# Interface mutations in a minibinder against a spider LRRCT domain-containing protein

The starting design was an 84-residue minibinder modelled against an LRRCT domain-containing protein from Araneoidea, possibly a single domain of it. Its first strand paired with a target strand, and its helix lay across an adjacent, largely nonpolar surface.

Target sequence: MPLLQTVGLRENQIVTIPATAFDENFSKLKYLMLEGNPLMCDCRLYWLLKNKPERLTGTCDTPWVYKGLELNDFKTDNLVCPLP

Starting binder sequence: MSDEPRIDITLDPDLESGRVLIFYGRHVFKARLERDPESNEFRVADFRLEKPGGEPPDEEDRKEIKELLRLARRLLPAIVEALR

This is the structural model for those sequences.
């Protein structure tokens, strides 16, 4: 049975992705391609940025402080994710 | 001798339909999916071999391609929710 290791989501209008989008059926995901999306690199993406797949492509569009930063280079200690 | 399977998903801007490319072996299959607004499930509106590559798919390959399409259909509602 083939396990899905590569998902491409290029050129969508994705701002964020919830952790629930990739459940146990995607637990072997190694490559995630997100180029061309207006990604917001904040705490909603912490789950992905903390536990990156082997290859994570795409760049941050917002907030302005991270604009142009490649996801694969993002260090989550840049995020302050308070729980109110 | 295994090329790892890949799916590429592109939703139309209205989020009512989308395209899935399935890379399996050297073949590329294309599915057109349409969202049912009542159930928020995506139905297969069209499915075709977009780019042949090498030996025709056998029965085992077709079962695996069907599974990949099923996984893509599971991912699409989550992506729709993430866009809002």
């Amino acid at each position: 049975m083939p396990l899905l290791q590569t998902v491409g989501l290029r050129e969508n209008q994705i701002v964020t992705i919830p952790a629930t989008a990739f459940d146990e059926n995607f637990s072997k995901l190694k490559y995630l391609m997100l180029e061309g999306n207006p990604l917001m690199c904040d705490c909603r993406l912490y789950w992905l940025l903390k536990n990156k797949p082997e290859r994570l492509t795409g760049t941050c569009d917002t907030p302005w402080v991270y604009k142009g930063l490649e996801l694969n280079d993002f260090k989550t200690d840049n995020l302050v994710c308070p729980l109110p | 001798m295994s090329d790892e399977p890949r799916i590429d998903i592109t939703l139309d801007p209205d989020l009512e339909s989308g395209r899935v490319l399935i890379f399996y072996g050297r073949h590329v299959f294309k599915a057109r999916l349409e969202r049912d607004p009542e159930s928020n499930e995506f139905r297969v509106a069209d499915f075709r071999l977009e780019k042949p590559g090498g030996e025709p798919p056998d029965e085992e390959d077709r079962k695996e391609i069907k599974e990949l399409l099923r996984l893509a259909r599971r991912l699409l509602p989550a992506i729709v929710e993430a866009l809002r």

Each round mutated the template, meaning the best binder so far. All structures and binding effects were computed, not measured, and may be mistaken.

## The paired strand and the polar periphery

Round 1 made Arg74→Asp in the helix, where arginine formed a salt bridge with target Asp23. Engineered into the template, the mutation loosened predicted binding. Asp74 had no stable partner, and its negative charge was probably repelled by target Asp23.

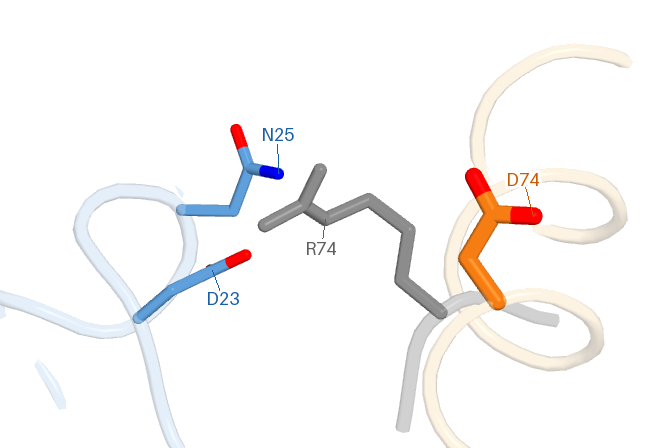
Arg74→Asp near target Asp23 and Asn25, with the old side chain gray, the new one orange and target residues blue. The close-ups each come from a single predicted structure, whose polar contacts are dashed; the description keeps to bonds found in a majority of the models.

Round 2 made Asp3→Asn at a loop position without lasting target contacts. Predicted affinity was essentially unchanged. Asn3 also stayed free of the target, suggesting that this charge mattered little.

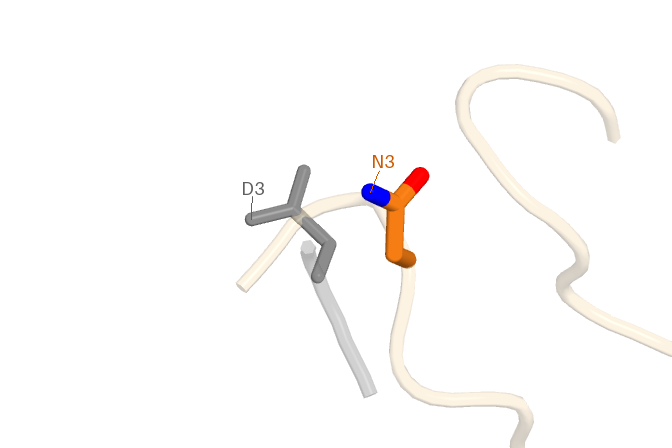
Asp3→Asn, with no target residue near enough to draw.

Round 3 made Arg6→Thr in the first strand, where arginine rested against target Thr6. The modelled variant seemed no different as a binder. The new threonine kept that contact, which apparently needed neither length nor charge.

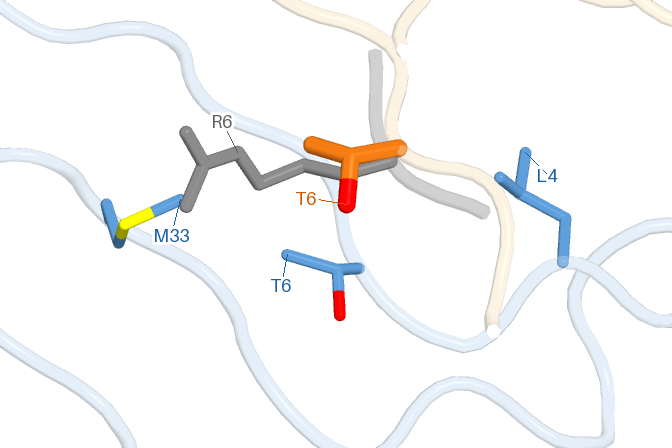
Arg6→Thr with target Leu4, Thr6 and Met33.

Round 4 combined Ile9→Met and Leu11→Ser. Ile9 had paired with the backbone of target Gly8 and touched target Leu9, and the backbones of both binder residues hydrogen-bonded to target Asn12. Predicted binding deteriorated sharply. The variant could not be placed reliably on the target. Nonpolar support for the strand may have been disturbed, but the effects of the mutations could not be separated.

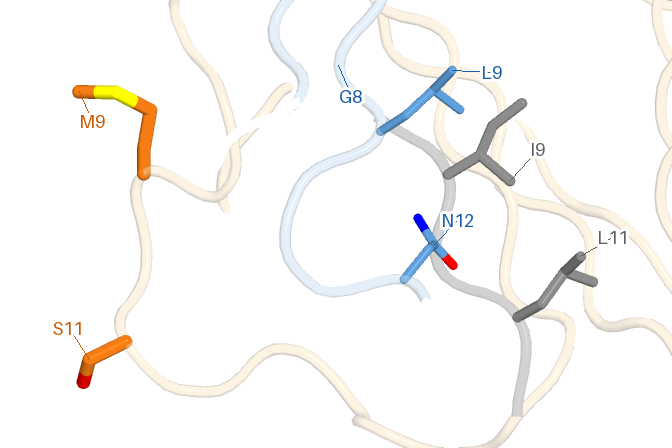
Ile9→Met and Leu11→Ser, laid onto the earlier design's pose, with target Gly8, Leu9 and Asn12.

Round 5 made Leu11→Gln alone, at the residue whose backbone bonded to target Asn12. In the template, this mutation greatly loosened predicted binding, and no dependable binding mode emerged. A backbone bond did not explain such sensitivity to the side chain, although leucine may have held the strand in place through nonpolar packing.

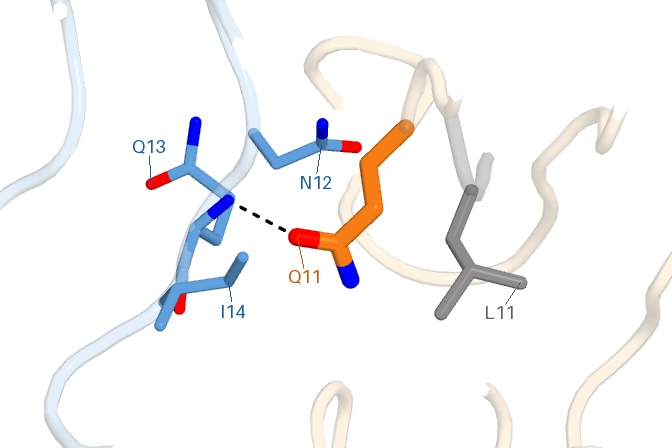
Leu11→Gln with target Asn12, Gln13 and Ile14.

Round 6 made Lys51→Arg in the fourth strand, where lysine had no persistent target contact. The exchange left predicted affinity about the same. Arg51 kept the charge and likewise found no partner, which probably explained the indifference.

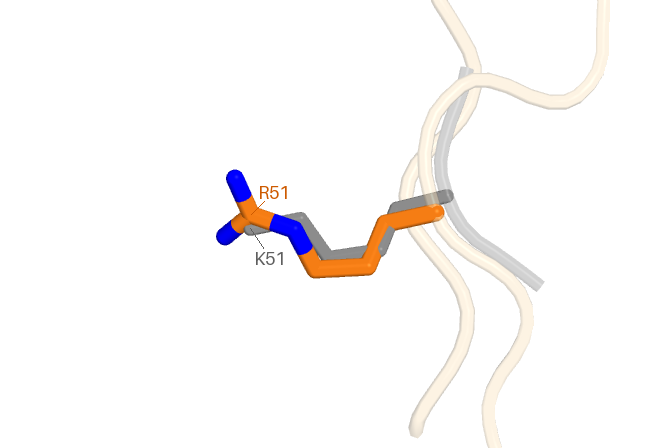
Lys51→Arg, with no target residue within drawing range.

## The helix face

Round 7 made Arg74→Pro, replacing the salt-bridge partner of target Asp23. Modelled in complex, the variant appeared to bind about as well as the template. Pro74 only grazed target Asn25. The salt bridge therefore seemed dispensable, supporting repulsion as the cause of the earlier aspartate penalty.

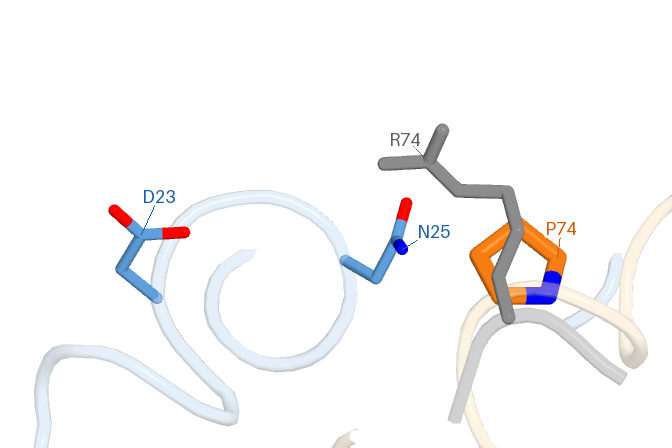
Arg74→Pro with target Asp23 and Asn25.

Round 8 made Leu75→Ala, shortening a side chain that lay against target Ala21, Phe22 and Phe26. Computed binding deteriorated, and the binder's placement became uncertain. Alanine was probably too small to cover this hydrophobic patch.

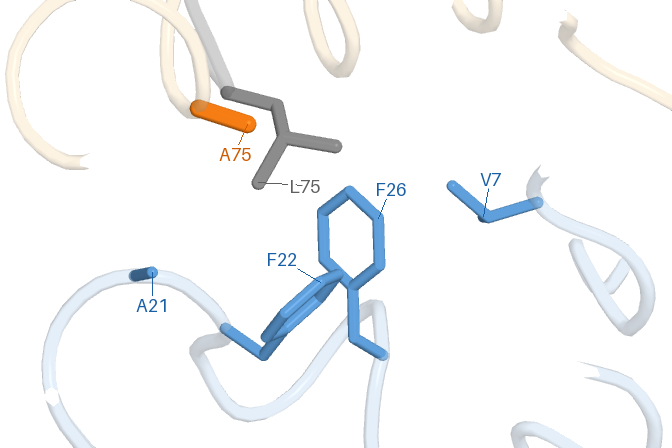
Leu75→Ala with target Val7, Ala21, Phe22 and Phe26.

Round 9 made Ala82→Leu near the helix end, where alanine touched target Pro18. The mutation preserved predicted binding. Leu82 additionally reached target Ile14 and Ile17, but binder Ile9, Leu71 and Ala78 lost their packing with target Leu9, Asn25 and Ala21, respectively. Gains and losses plausibly cancelled, and the starting design remained the template.

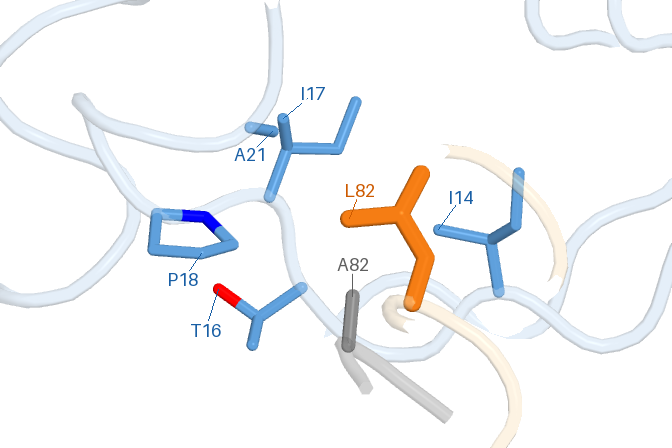
Ala82→Leu with target Ile14, Ile17, Pro18 and Ala21.

Round 10 made Ala78→Pro at a helix position that met target Ala21. The effect was a large rise in predicted affinity, and the variant became the template. Pro78 contacted target Thr20 as well as Ala21, while binder Ile79 gained target Ala21 and binder Leu83 gained target Val15. Proline often bends a helix, and here it may have seated the final turns more closely on the target.

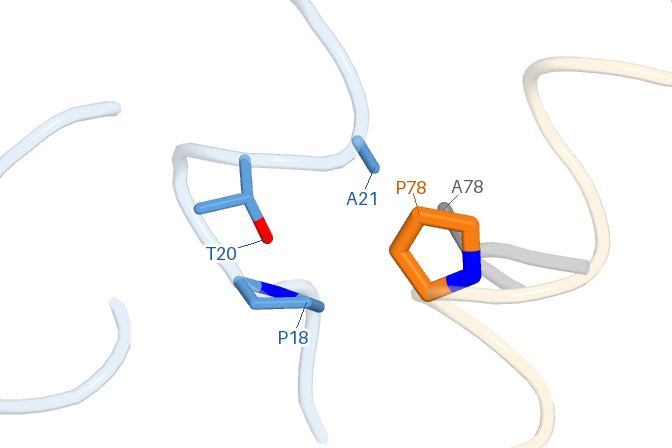
Ala78→Pro with target Pro18, Thr20 and Ala21.

Round 11 repeated Ala82→Leu on the Pro78 template, in which alanine still touched target Pro18. This time the modelled variant seemed a far weaker binder. Leu82 reached target Ile14 and Ile17 but not Pro18, and binder Leu75 lost target Ala21. Because the templates differed only at position 78, the proline had probably left less room for a bulky neighbour.

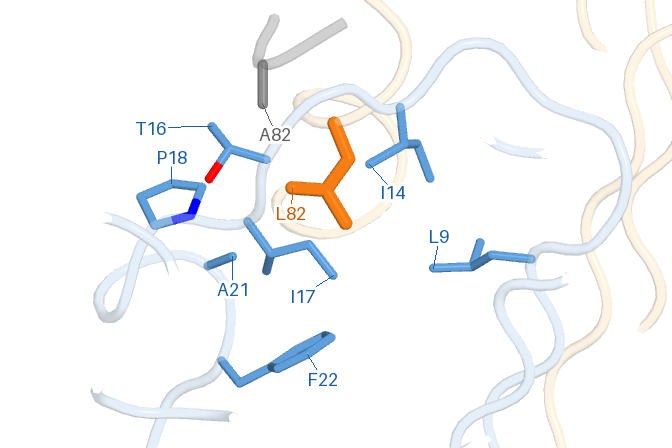
Ala82→Leu, with the old binder laid onto the new pose, beside target Ile14, Ile17, Pro18 and Ala21.

## The amino-terminal end of the strand

Round 12 combined Glu4→Val and Pro5→Ala. Glu4 had leaned on target Gln5, while Pro5 only brushed target Leu4 and Thr6. Predicted binding improved, and both mutations were carried forward. Val4 contacted target Leu3. Ala5 packed against target Leu4 and formed backbone hydrogen bonds with target Leu3 and Gln5. Alanine supplied the amide hydrogen that proline lacks, plausibly extending the strand pairing, although neither mutation was tested alone.

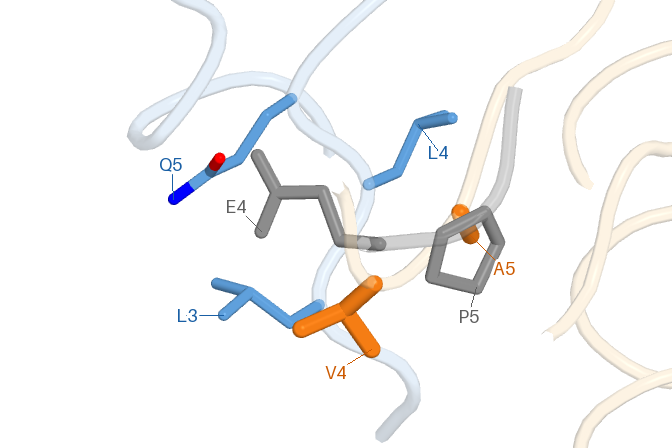
Glu4→Val and Pro5→Ala with target Leu3, Leu4 and Gln5.

Round 13 made Ile7→Tyr, where isoleucine touched target Leu4 and paired with the backbone of target Thr6 and Gly8. Introduced into the template, the mutation severely loosened predicted binding. No well-defined complex was obtained, perhaps because the large ring crowded the paired strands apart.

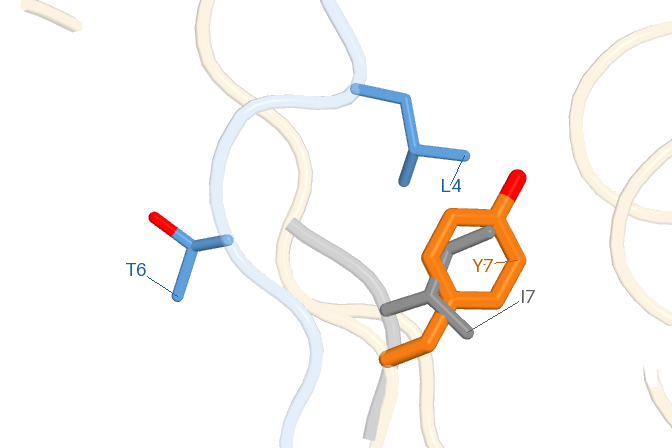
Ile7→Tyr with target Leu4 and Thr6.

## The helix and its flanking contacts

Round 14 made Leu71→Met, at a residue resting on target Asn25. This kept predicted affinity roughly unchanged, and leucine was retained. Met71 touched target Leu4, Asn25 and Phe26, so a flexible nonpolar chain seemed an adequate substitute, though its wider reach brought no clear benefit.

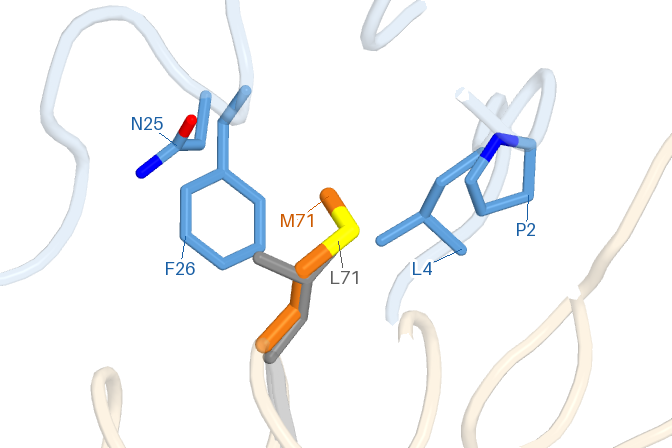
Leu71→Met with target Pro2, Leu4, Asn25 and Phe26.

Round 15 made Leu71→Gln at the same contact with target Asn25. In the model, the variant appeared to bind much more weakly. Gln71 hydrogen-bonded to target Asn25 and touched target Leu4, but binder Leu75 lost target Phe26. The new bond probably did not repay the cost of burying an amide among nonpolar groups.

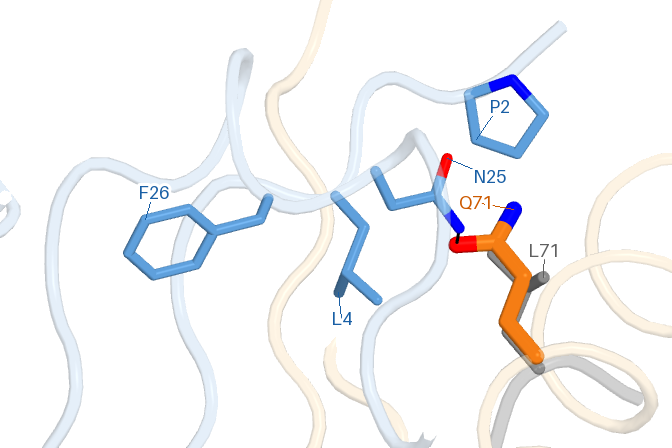
Leu71→Gln with target Pro2, Leu4, Asn25 and Phe26.

Round 16 made Leu83→Phe, where leucine lay against target Ile14 and Val15. Predicted binding declined. Phe83 contacted target Gln13 and Ile14 but left Val15, suggesting that the flat ring fitted this surface less well than branched leucine.

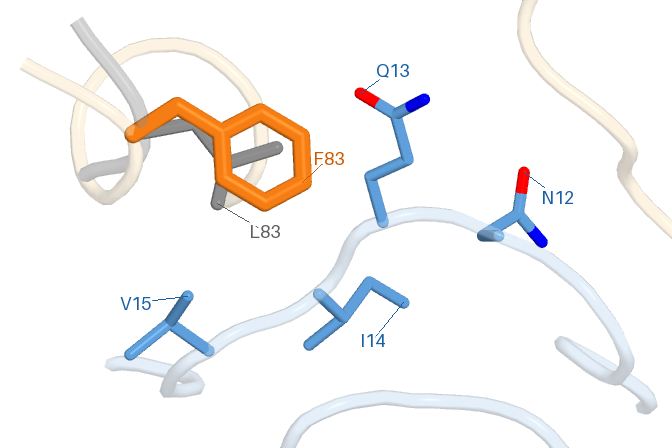
Leu83→Phe with target Asn12, Gln13, Ile14 and Val15.

Round 17 made Arg74→His, again at the salt bridge to target Asp23. The change raised predicted affinity and entered the template. His74 both packed against and hydrogen-bonded to target Asp23 and Asn25, and binder Leu71 gained target Leu4. A compact polar ring apparently suited this edge better than a long, mobile cation.

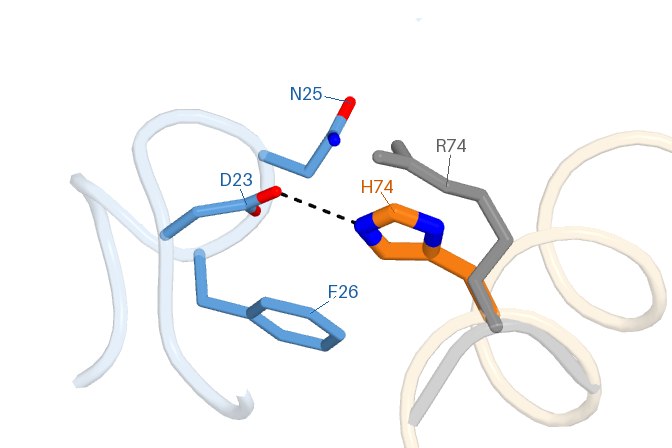
Arg74→His with target Asp23, Asn25 and Phe26.

Round 18 combined Leu11→Val and Leu75→Phe. The Leu11 backbone had bonded to target Asn12, and Leu75 had covered target Ala21, Phe22 and Phe26. Computed binding deteriorated markedly. Val11 kept the backbone bond, whereas Phe75 left the patch for target Leu4 and Asn25. The ring may have been too large, but position 11 had also been sensitive, so either mutation could have contributed.

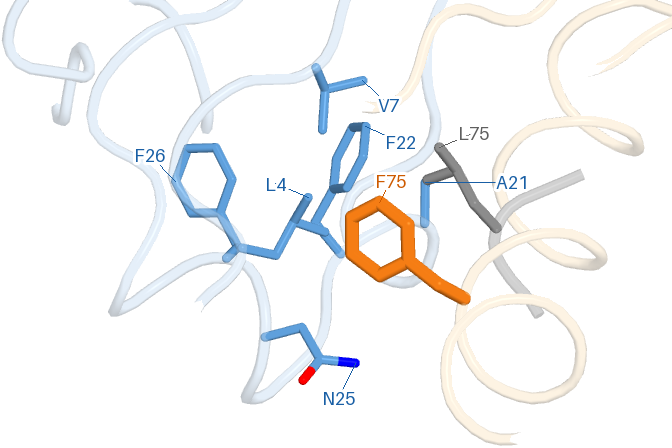
Leu75→Phe with target Leu4, Ala21, Phe22, Asn25 and Phe26.

## The whole interface

The best design carried Glu4→Val, Pro5→Ala, Arg74→His and Ala78→Pro. Its interface was modelled with confidence, and it was predicted to bind far better than the starting design.

Final binder sequence: MSDVARIDITLDPDLESGRVLIFYGRHVFKARLERDPESNEFRVADFRLEKPGGEPPDEEDRKEIKELLRLARHLLPPIVEALR

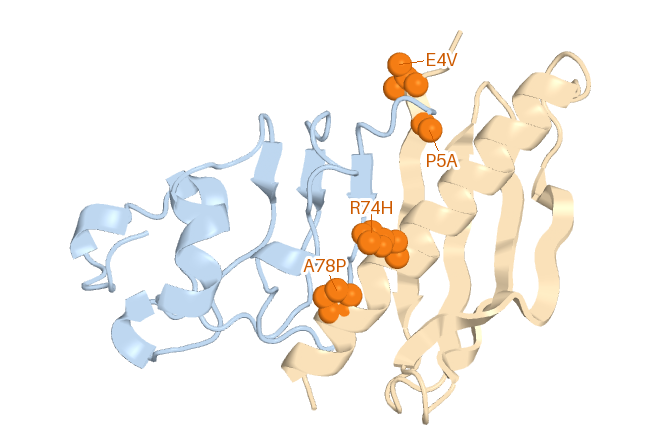
The final complex, with the target pale blue, the binder pale orange and side chains that differ from the start as orange spheres.

The predictions favored a binder strand whose backbone bonded along the target from Leu3 to Asn12, with valine and alanine together at binder positions 4 and 5, and with Ile7, Ile9 and Leu11 retained. On the helix, they favored leucine or methionine at 71, histidine at 74 beside target Asp23 and Asn25, and leucine at 75 over the target's aromatic patch. Toward the helix end, they favored proline at 78, accompanied by a small alanine at 82 and a branched leucine at 83.

They disfavored a negative charge at binder position 74, glutamine at 11 or 71, truncation at 75, aromatic rings at 7, 83 and possibly 75, and leucine at 82 once Pro78 was present. Across the nonpolar surface, predicted binding appeared to depend more on the fit of each side chain than on added bulk or extra contacts.